# Substitutions in a minibinder against methylmalonyl-CoA epimerase

Target, methylmalonyl-CoA epimerase: MILKIAHIGVAVKNVEEVEKLYSEVLGLPITGREVSRDNKVSFIPLGDTAIELLESVQPDGAIARHIEKRGEGIHHIALEVDNIESALEELKAKGVTLIDQKPRRGAHDSKIAFLHPKGTHGVLLELCESKKH

Starting binder: GRLTMRDFLRELIKQADPNISDADAERLTNRVIEAYGGDEDEFNKLTVEELRDQLEGFTDVHQFEPKEFDVLDKIVEALQ

The two are predicted to dock like this:
Amino acid sequence: MILKIAHIGVAVKNVEEVEKLYSEVLGLPITGREVSRDNKVSFIPLGDTAIELLESVQPDGAIARHIEKRGEGIHHIALEVDNIESALEELKAKGVTLIDQKPRRGAHDSKIAFLHPKGTHGVLLELCESKKH
Amino acid sequence: GRLTMRDFLRELIKQADPNISDADAERLTNRVIEAYGGDEDEFNKLTVEELRDQLEGFTDVHQFEPKEFDVLDKIVEALQ
């Protein structure tokens, strides 16, 4: 079942510049930074969820392509689920178009899978199952 | 025999990049099937419209090499 919003992913050109907005202007904490092969990620907790700022490491990675097409802004909303395999099976049976047919590894050793925005009124939705509860 | 969706994708890749080697076309085809979940039998059941949607979705959330993104974008546009 869907439990909560796990995070909102925000595509940005430069995480350090946008961190200043969130920390210095909005007064929100930056509690984690991660650099993977694909993305620089900055974590901004807010209640039981977080804002994740995402900057592409490569100039032509997926986040950079999003910015080229749509500008900076919300990339996806991640929904925490208790069992991602069951959630995917249920959604597929209900006719929801999936991008990922099977879960793959996400941040913090999570399992993730994206739904196709054509079936969700244009919102890129991610299902996320955390390793820690 | 009917051509599979795998065969169709490989041909679209070659049309989008006429200079691509057979080996590189096969490699990109395999990467797309892997992004789909690795089940070639299920991949082959896709319609052309479903293939277009899947490729469009993959370029939003999966990482590919720059040339591969270029090829996939051309295929998505061609399948409009």
């Amino acid at each position: 079942m869907i439990l909560k919003i796990a995070h909102i992913g925000v595509a940005v050109k430069n995480v350090e510049e946008v961190e200043k907005l969130y920390s210095e202007v909005l007064g929100l904490p930056i509690t984690g930074r991660e650099v993977s092969r694909d993305n620089k990620v900055s974590f901004i907790p807010l209640g039981d969820t977080a804002i994740e700022l995402l900057e592409s490491v490569q100039p032509d990675g997926a986040i950079a392509r999003h910015i080229e097409k749509r500008g900076e802004g919300i990339h996806h909303i991640a929904l925490e689920v208790d069992n991602i395999e069951s959630a995917l099976e249920e959604l597929k049976a209900k006719g929801v178009t999936l991008i990922d047919q099977k879960p793959r590894r996400g941040a913090h050793d999570s399992k993730i899978a994206f739904l196709h925005p054509k079936g969700t009124h244009g919102v890129l939705l991610e299902l996320c199952e955390s390793k820690k509860h | 025999g009917r051509l599979t969706m795998r065969d169709f994708l490989r041909e679209l890749i070659k049309q989008a990049d006429p200079n691509i080697s057979d080996a590189d076309a096969e490699r990109l085809t395999n990467r797309v099937i892997e992004a789909y979940g690795g089940d070639e039998d299920e991949f082959n059941k896709l319609t052309v419209e479903e293939l277009r949607d899947q490729l469009e979705g993959f370029t939003d959330v999966h990482q590919f090499e720059p040339k591969e993104f270029d090829v996939l974008d051309k295929i998505v546009e061609a399948l409009q």

All structures and effects are computed rather than measured, each effect coming from a comparison of predicted interfaces.

## 1. Q63N, F69Q

The model predicts improved binding for Q63N with F69Q. The shorter amide at binder loop position 63 stays against target D38 and adds a hydrogen bond to the backbone of target A62. In helix 5, binder Q69 lies against target R65, as the phenylalanine did. The new bond may help, although neither substitution is isolated. This mutant becomes the parent.

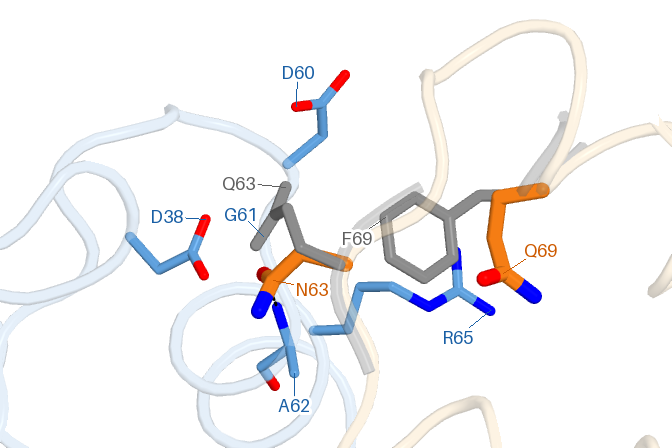
Q63N and F69Q near target D38, A62 and R65, with old side chains gray, new ones orange and target residues blue. The close-ups each come from a single predicted structure, whose polar contacts are dashed; only those that persist from model to model count as bonds in the text.

## 2. Y36P, H62V

With Y36P and H62V, the binder is expected to bind less tightly. In helix 2, binder Y36 rests against target Q101 and shares a backbone hydrogen bond with it; proline loses both and meets target D100 instead. Binder loop residue H62 hydrogen-bonds to target D100 and leans on R104, whereas valine has no polar side chain and only grazes the target. Either loss could matter, and the parent is kept.

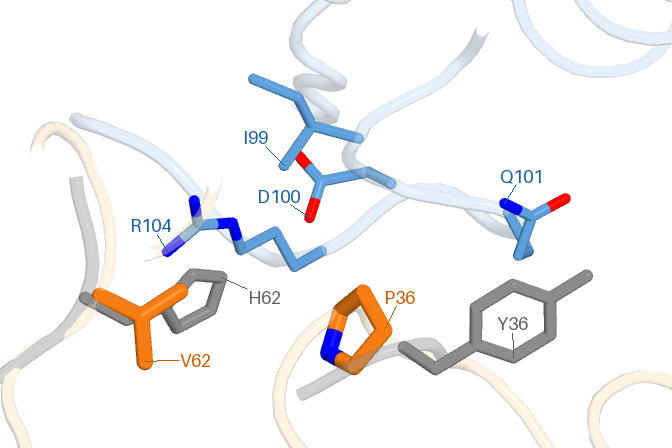
Y36P and H62V near target D100, Q101 and R104, with the old binder laid onto the new pose.

## 3. Q80N

When Q80N is introduced into the parent, predicted binding holds steady. Neither amide at the binder's C-terminus makes a lasting target contact, and the substitution is not retained.

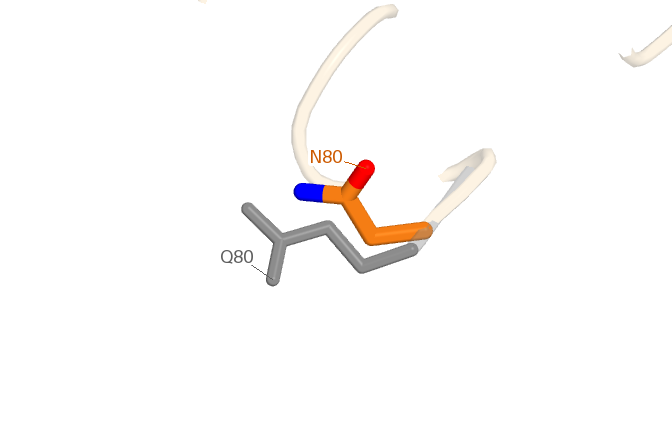
Q80N, with no target residue close enough to draw.

## 4. T59W, H62N

The T59W, H62N mutant is modelled to bind less strongly than the parent. In helix 4, binder T59 only brushes the target, while tryptophan presses against target R65 and K69 and bonds to R65 through its backbone. Binder N62 bonds to target R65 and R104 but gives up D100. Salt bridges from binder D60 to target K69 and binder D73 to target R65 also disappear. These losses may outweigh the gains, and the parent stands.

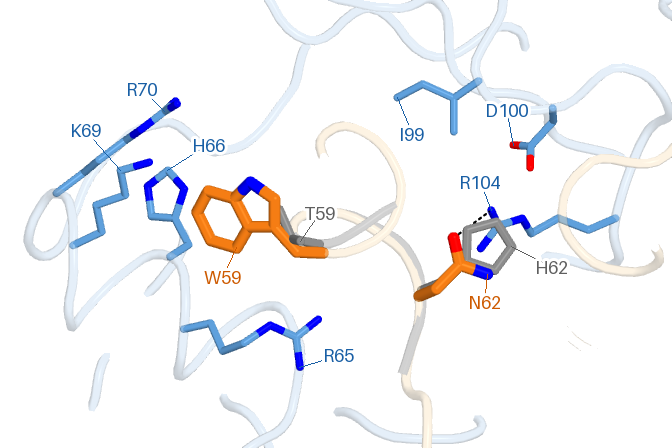
T59W and H62N near target R65, K69, D100 and R104.

## 5. N63F

Given N63F, the mutant is expected to fall short of the parent in binding. The ring settles against target Q58 and G61, abandoning D38 and the hydrogen bond to the A62 backbone. This single substitution suggests that a small polar group suits the site better than an aromatic one, and binder N63 stays.

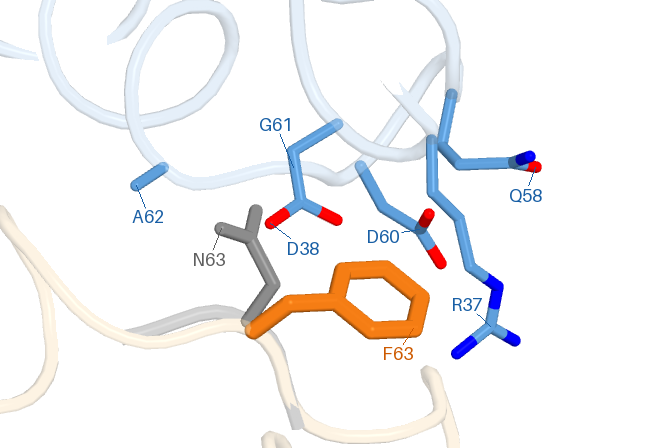
N63F near target D38, Q58, G61 and A62.

## 6. Y36D, V61I, H62Q

The Y36D, V61I, H62Q mutant behaves in the model as a severely compromised binder. In helix 4, binder I61 keeps the valine's contacts with target I99, F114 and L124 and its backbone bond to R104. Binder D36, however, scarcely reaches target Q101, and binder Q62 loses the bond to target D100. The lost contacts point to positions 36 and 62, though a cost from isoleucine is not excluded. None is kept.

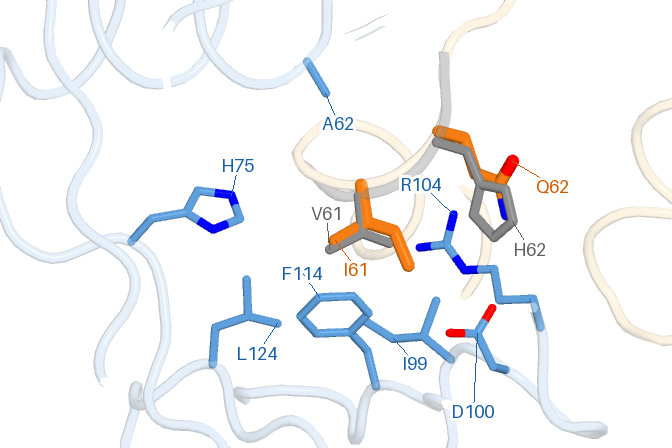
V61I and H62Q near target I99, D100, R104, F114 and L124.

## 7. D60M

The prediction for D60M is improved binding. This helix 4 residue keeps its backbone hydrogen bond to target H75 and trades a salt bridge with target K69 for contact with P117. A flexible nonpolar chain against the proline ring plausibly offers more than the ion pair, whose charges are costly to strip of water. The mutant becomes the parent.

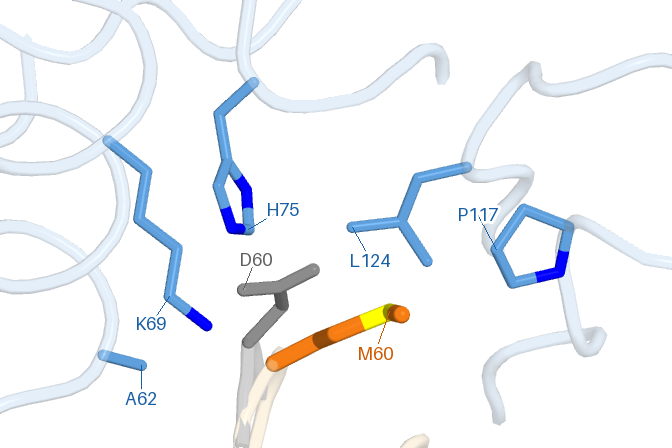
D60M near target K69, H75 and P117.

## 8. Y36N, G37W, V61F

With Y36N, G37W and V61F, the binder is expected to bind far less tightly. Binder N36 leaves target Q101, the loop residue W37 spreads over target P103, R104, R105 and K111, and binder F61 loses target L124 and the backbone bond to R104. The pose shifts, and despite new bonds elsewhere, binder D53 parts from target H116 and binder H62 loses its bond to target D100. The added bulk may displace the binder, and the parent is kept.

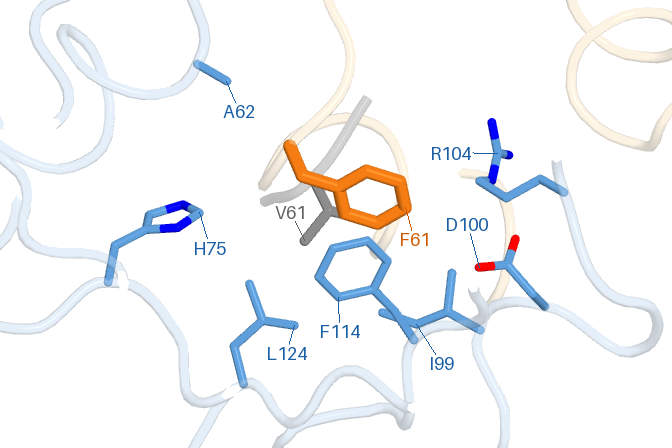
V61F near target I99, R104, F114 and L124.

## 9. G1S

On introducing G1S, modelled binding is essentially unchanged. The binder's N-terminal residue has no stable target contact in either form, and glycine remains.

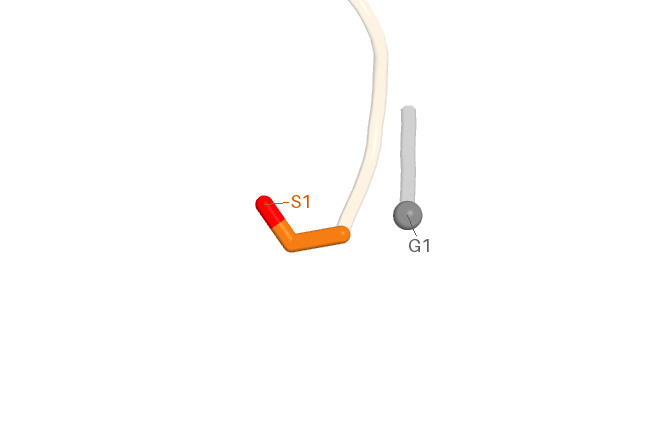
G1S, with no target residue within drawing range.

## 10. D53Y, E56D, P66E, Q69K

The mutant carrying D53Y, E56D, P66E and Q69K is predicted to bind much less strongly than the parent. In helix 4, binder Y53 replaces a salt bridge to target K118 with a hydrogen bond, while binder D56 still bonds to target H116. In helix 5, binder E66 swaps the proline's packing against target D60 for a backbone bond, and binder K69 brings a positive charge beside target R65. Poorer charge pairing is a plausible cause, and all four are discarded.

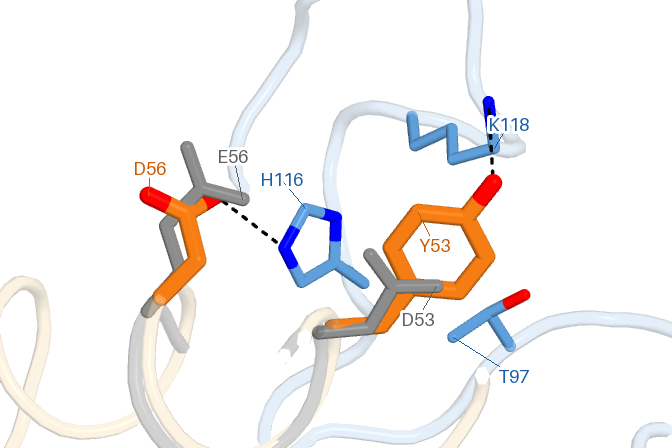
D53Y and E56D near target H116 and K118.

## 11. F58L, N63K

Given F58L and N63K, binding is expected to fall below the parent's. In helix 4, binder L58 still touches target I99. Binder K63 forms a salt bridge with target D38 but sits near the like-charged R37 and loses the bond to A62. Binder M60 also loses its backbone bond to target H75. The new ion pair apparently does not compensate, and the parent stays.

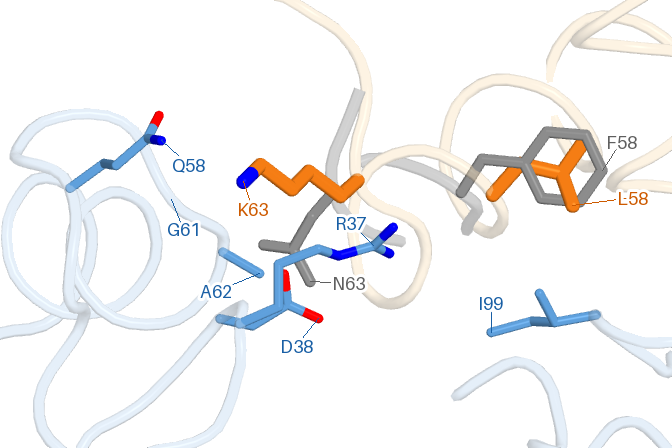
F58L and N63K near target R37, D38, A62 and I99.

## 12. N19D, T59G, V61T, D70K

The N19D, T59G, V61T, D70K mutant is modelled as an improved binder. Binder G59 gains a backbone hydrogen bond to target R65. Binder T61, similar in shape to valine, keeps target F114, L124 and the backbone bond to R104 but loses I99. Binder positions 19 and 70 make no lasting contact, while binder E49 gains a salt bridge with target K118. The benefit cannot be assigned to one substitution, and all four enter the parent.

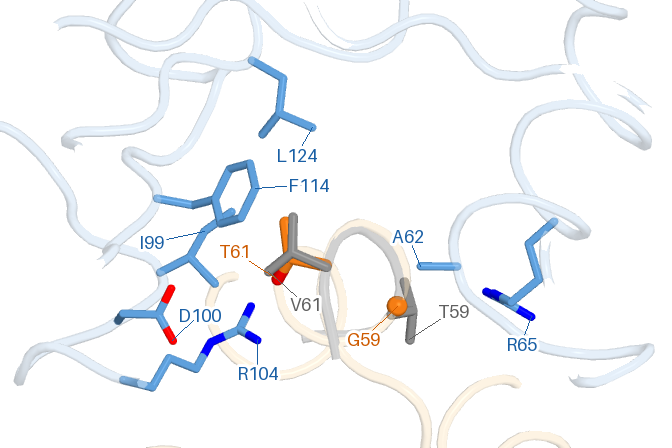
T59G and V61T near target R65, I99, R104, F114 and L124.

## 13. T61V

The model returns essentially unaltered binding for T61V. Valine regains target I99 and keeps the other contacts. Either small branched residue thus appears to fit, and V61T alone is unlikely to explain the preceding gain. Binder T61 is retained.

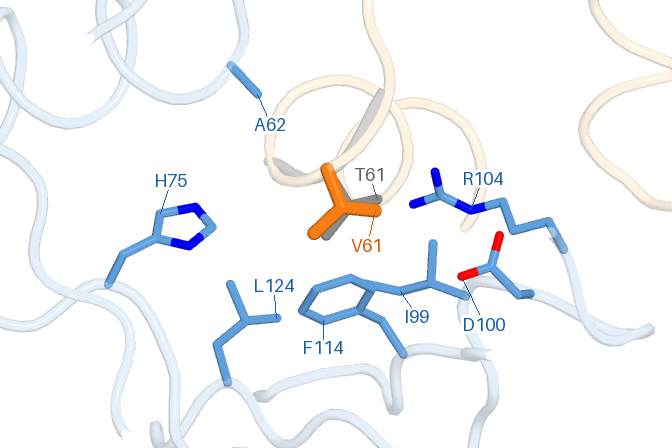
T61V near target I99, R104, F114 and L124.

## 14. F58L

With F58L alone, the binder is expected to bind about as tightly as the parent. Leucine only skims target I99, so close contact from the ring seems dispensable. This points to N63K as the liability in mutant 11, although the parent has since changed. Binder F58 stays.

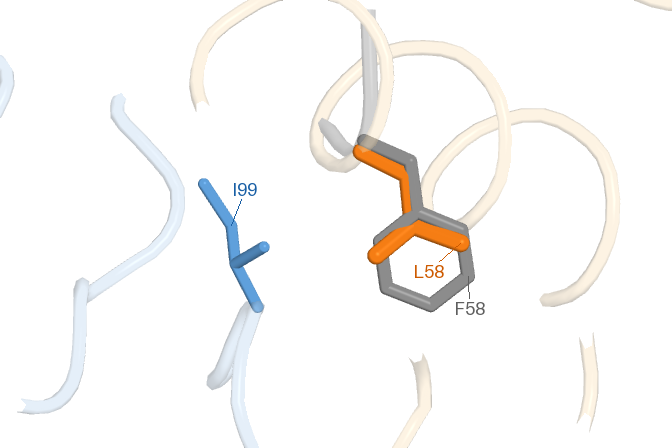
F58L near target I99.

## 15. K45R

When K45R is introduced, predicted binding stays level. This helix 3 position keeps its charge and makes no persistent target contact. A new salt bridge between binder E42 and target K92 brings no evident benefit, and lysine is kept.

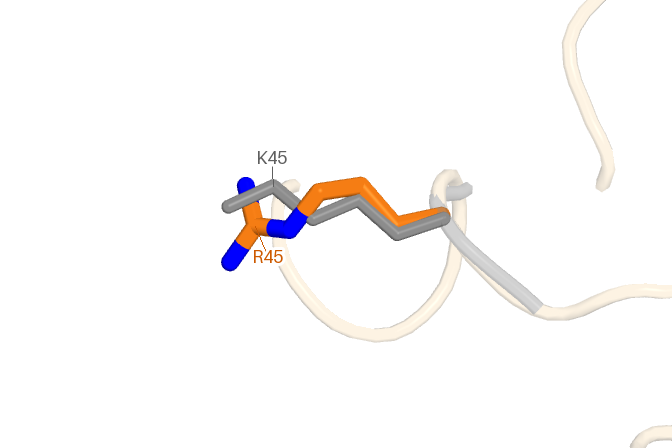
K45R, with no target residue near enough to show.

## 16. G1S, G59S, T61V

The G1S, G59S, T61V mutant is computed to bind about as strongly as the parent. Binder S59 preserves the backbone bond to target R65, V61 again reaches target I99, and S1 makes no lasting contact. Glycine therefore seems not to be required at position 59. The parent is unchanged.

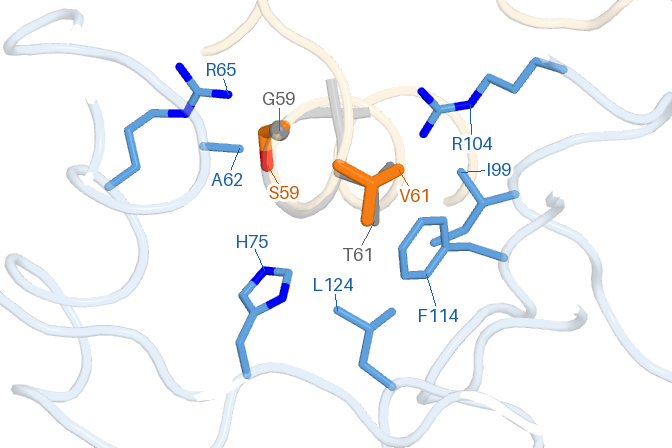
G59S and T61V near target R65, I99, F114 and L124.

## 17. F8Q, D39G, E68Q

Given F8Q, D39G and E68Q, the mutant is expected to surpass the parent in binding. These binder positions, in helix 1, a loop and helix 5 respectively, have no stable target contact before or after. Binder Y36 regains a backbone bond to target Q101, but that bond also appears in mutants with no predicted gain, and binder E49 loses its salt bridge to target K118. The contacts do not explain the result. This mutant becomes the parent.

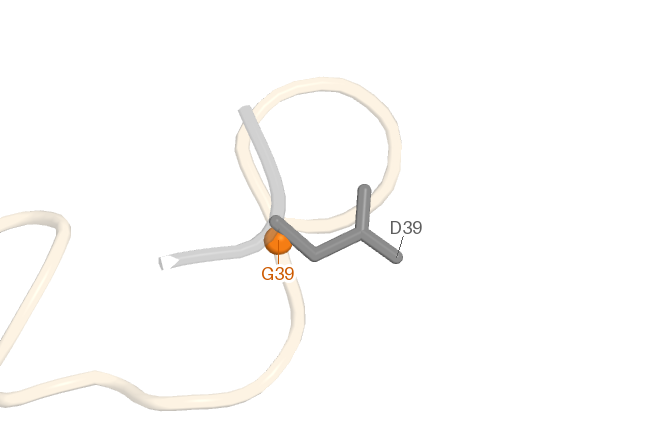
D39G, with no target residue close enough to draw.

## 18. G1S, R2N, E42A, G59A

The G1S, R2N, E42A, G59A mutant behaves in the model as roughly equivalent to the parent. Binder positions 1, 2 and 42 lack lasting contacts. Binder A59 loses the backbone bond to target R65, which suggests that this bond is not essential. None is carried forward.

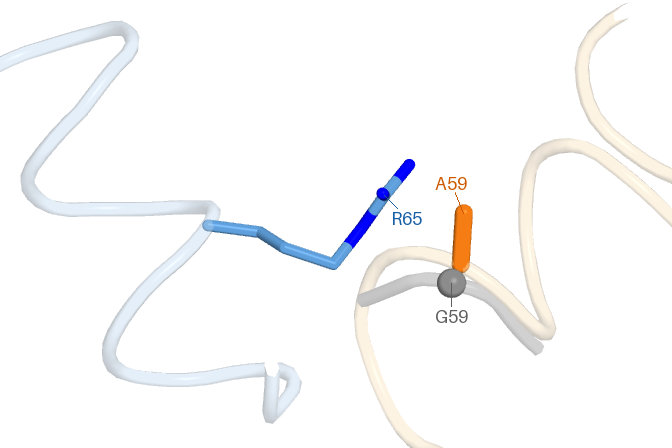
G59A near target R65.

## 19. Q54Y, G57I, Q69S

The model predicts strongly impaired binding for Q54Y, G57I and Q69S. In helix 4, binder Y54 exchanges a bond to the target I99 backbone for bonds to Q101 and the L98 backbone, and rests against H116. Binder I57 meets target I99, H116 and P117 where glycine made little contact, while binder S69 stays against target R65. Binder M60 moves from target P117 to H66 and R70, suggesting that the larger residues crowd it out. The parent is kept.

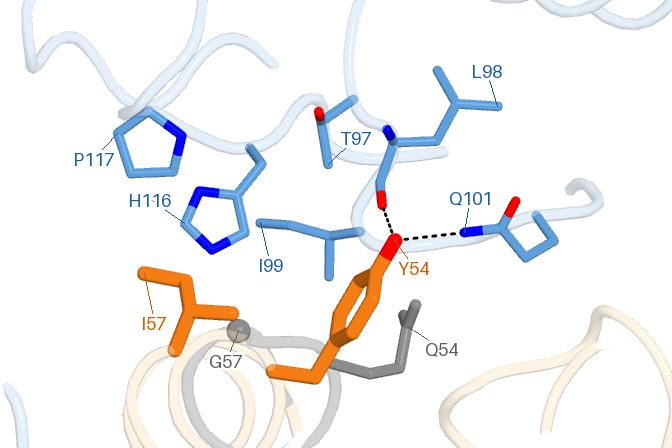
Q54Y and G57I near target L98, I99, Q101, H116 and P117.

## What the predictions favor

The best design is mutant 17, which has a confidently modelled interface and is predicted to bind far better than the starting binder. It carries F8Q, N19D, D39G, T59G, D60M, V61T, Q63N, E68Q, F69Q and D70K.

Final binder: GRLTMRDQLRELIKQADPDISDADAERLTNRVIEAYGGGEDEFNKLTVEELRDQLEGFGMTHNFEPKQQKVLDKIVEALQ

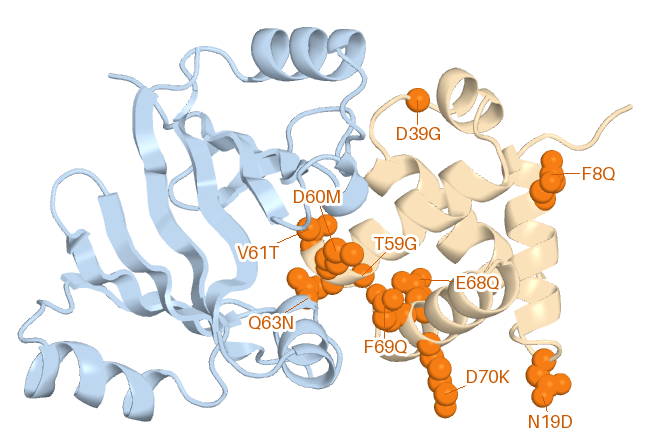
The final complex, with the target pale blue, the binder pale orange and side chains that differ from the start as orange spheres.

Binder helix 4 and the following loop carry most of the interface. Single substitutions favor methionine over aspartate at binder position 60, against target P117, and asparagine over phenylalanine at 63, beside target D38 and A62. Threonine or valine suits binder position 61, against target F114 and L124, and either phenylalanine or leucine serves at 58.

Combined substitutions give less certain guidance. They favor keeping binder Y36 against target Q101, H62 between target D100 and R104, D53 paired with target K118, and Q54 bonded to the target I99 backbone. Binder positions 57 and 59 appear best kept small, and target R65 is partnered by the binder's neutral Q69 and acidic D73. The predictions disfavor mutants that add bulk at binder positions 37, 54, 57, 59 or 61, or place lysine at 63 or 69 beside a target arginine, even when those changes create new contacts.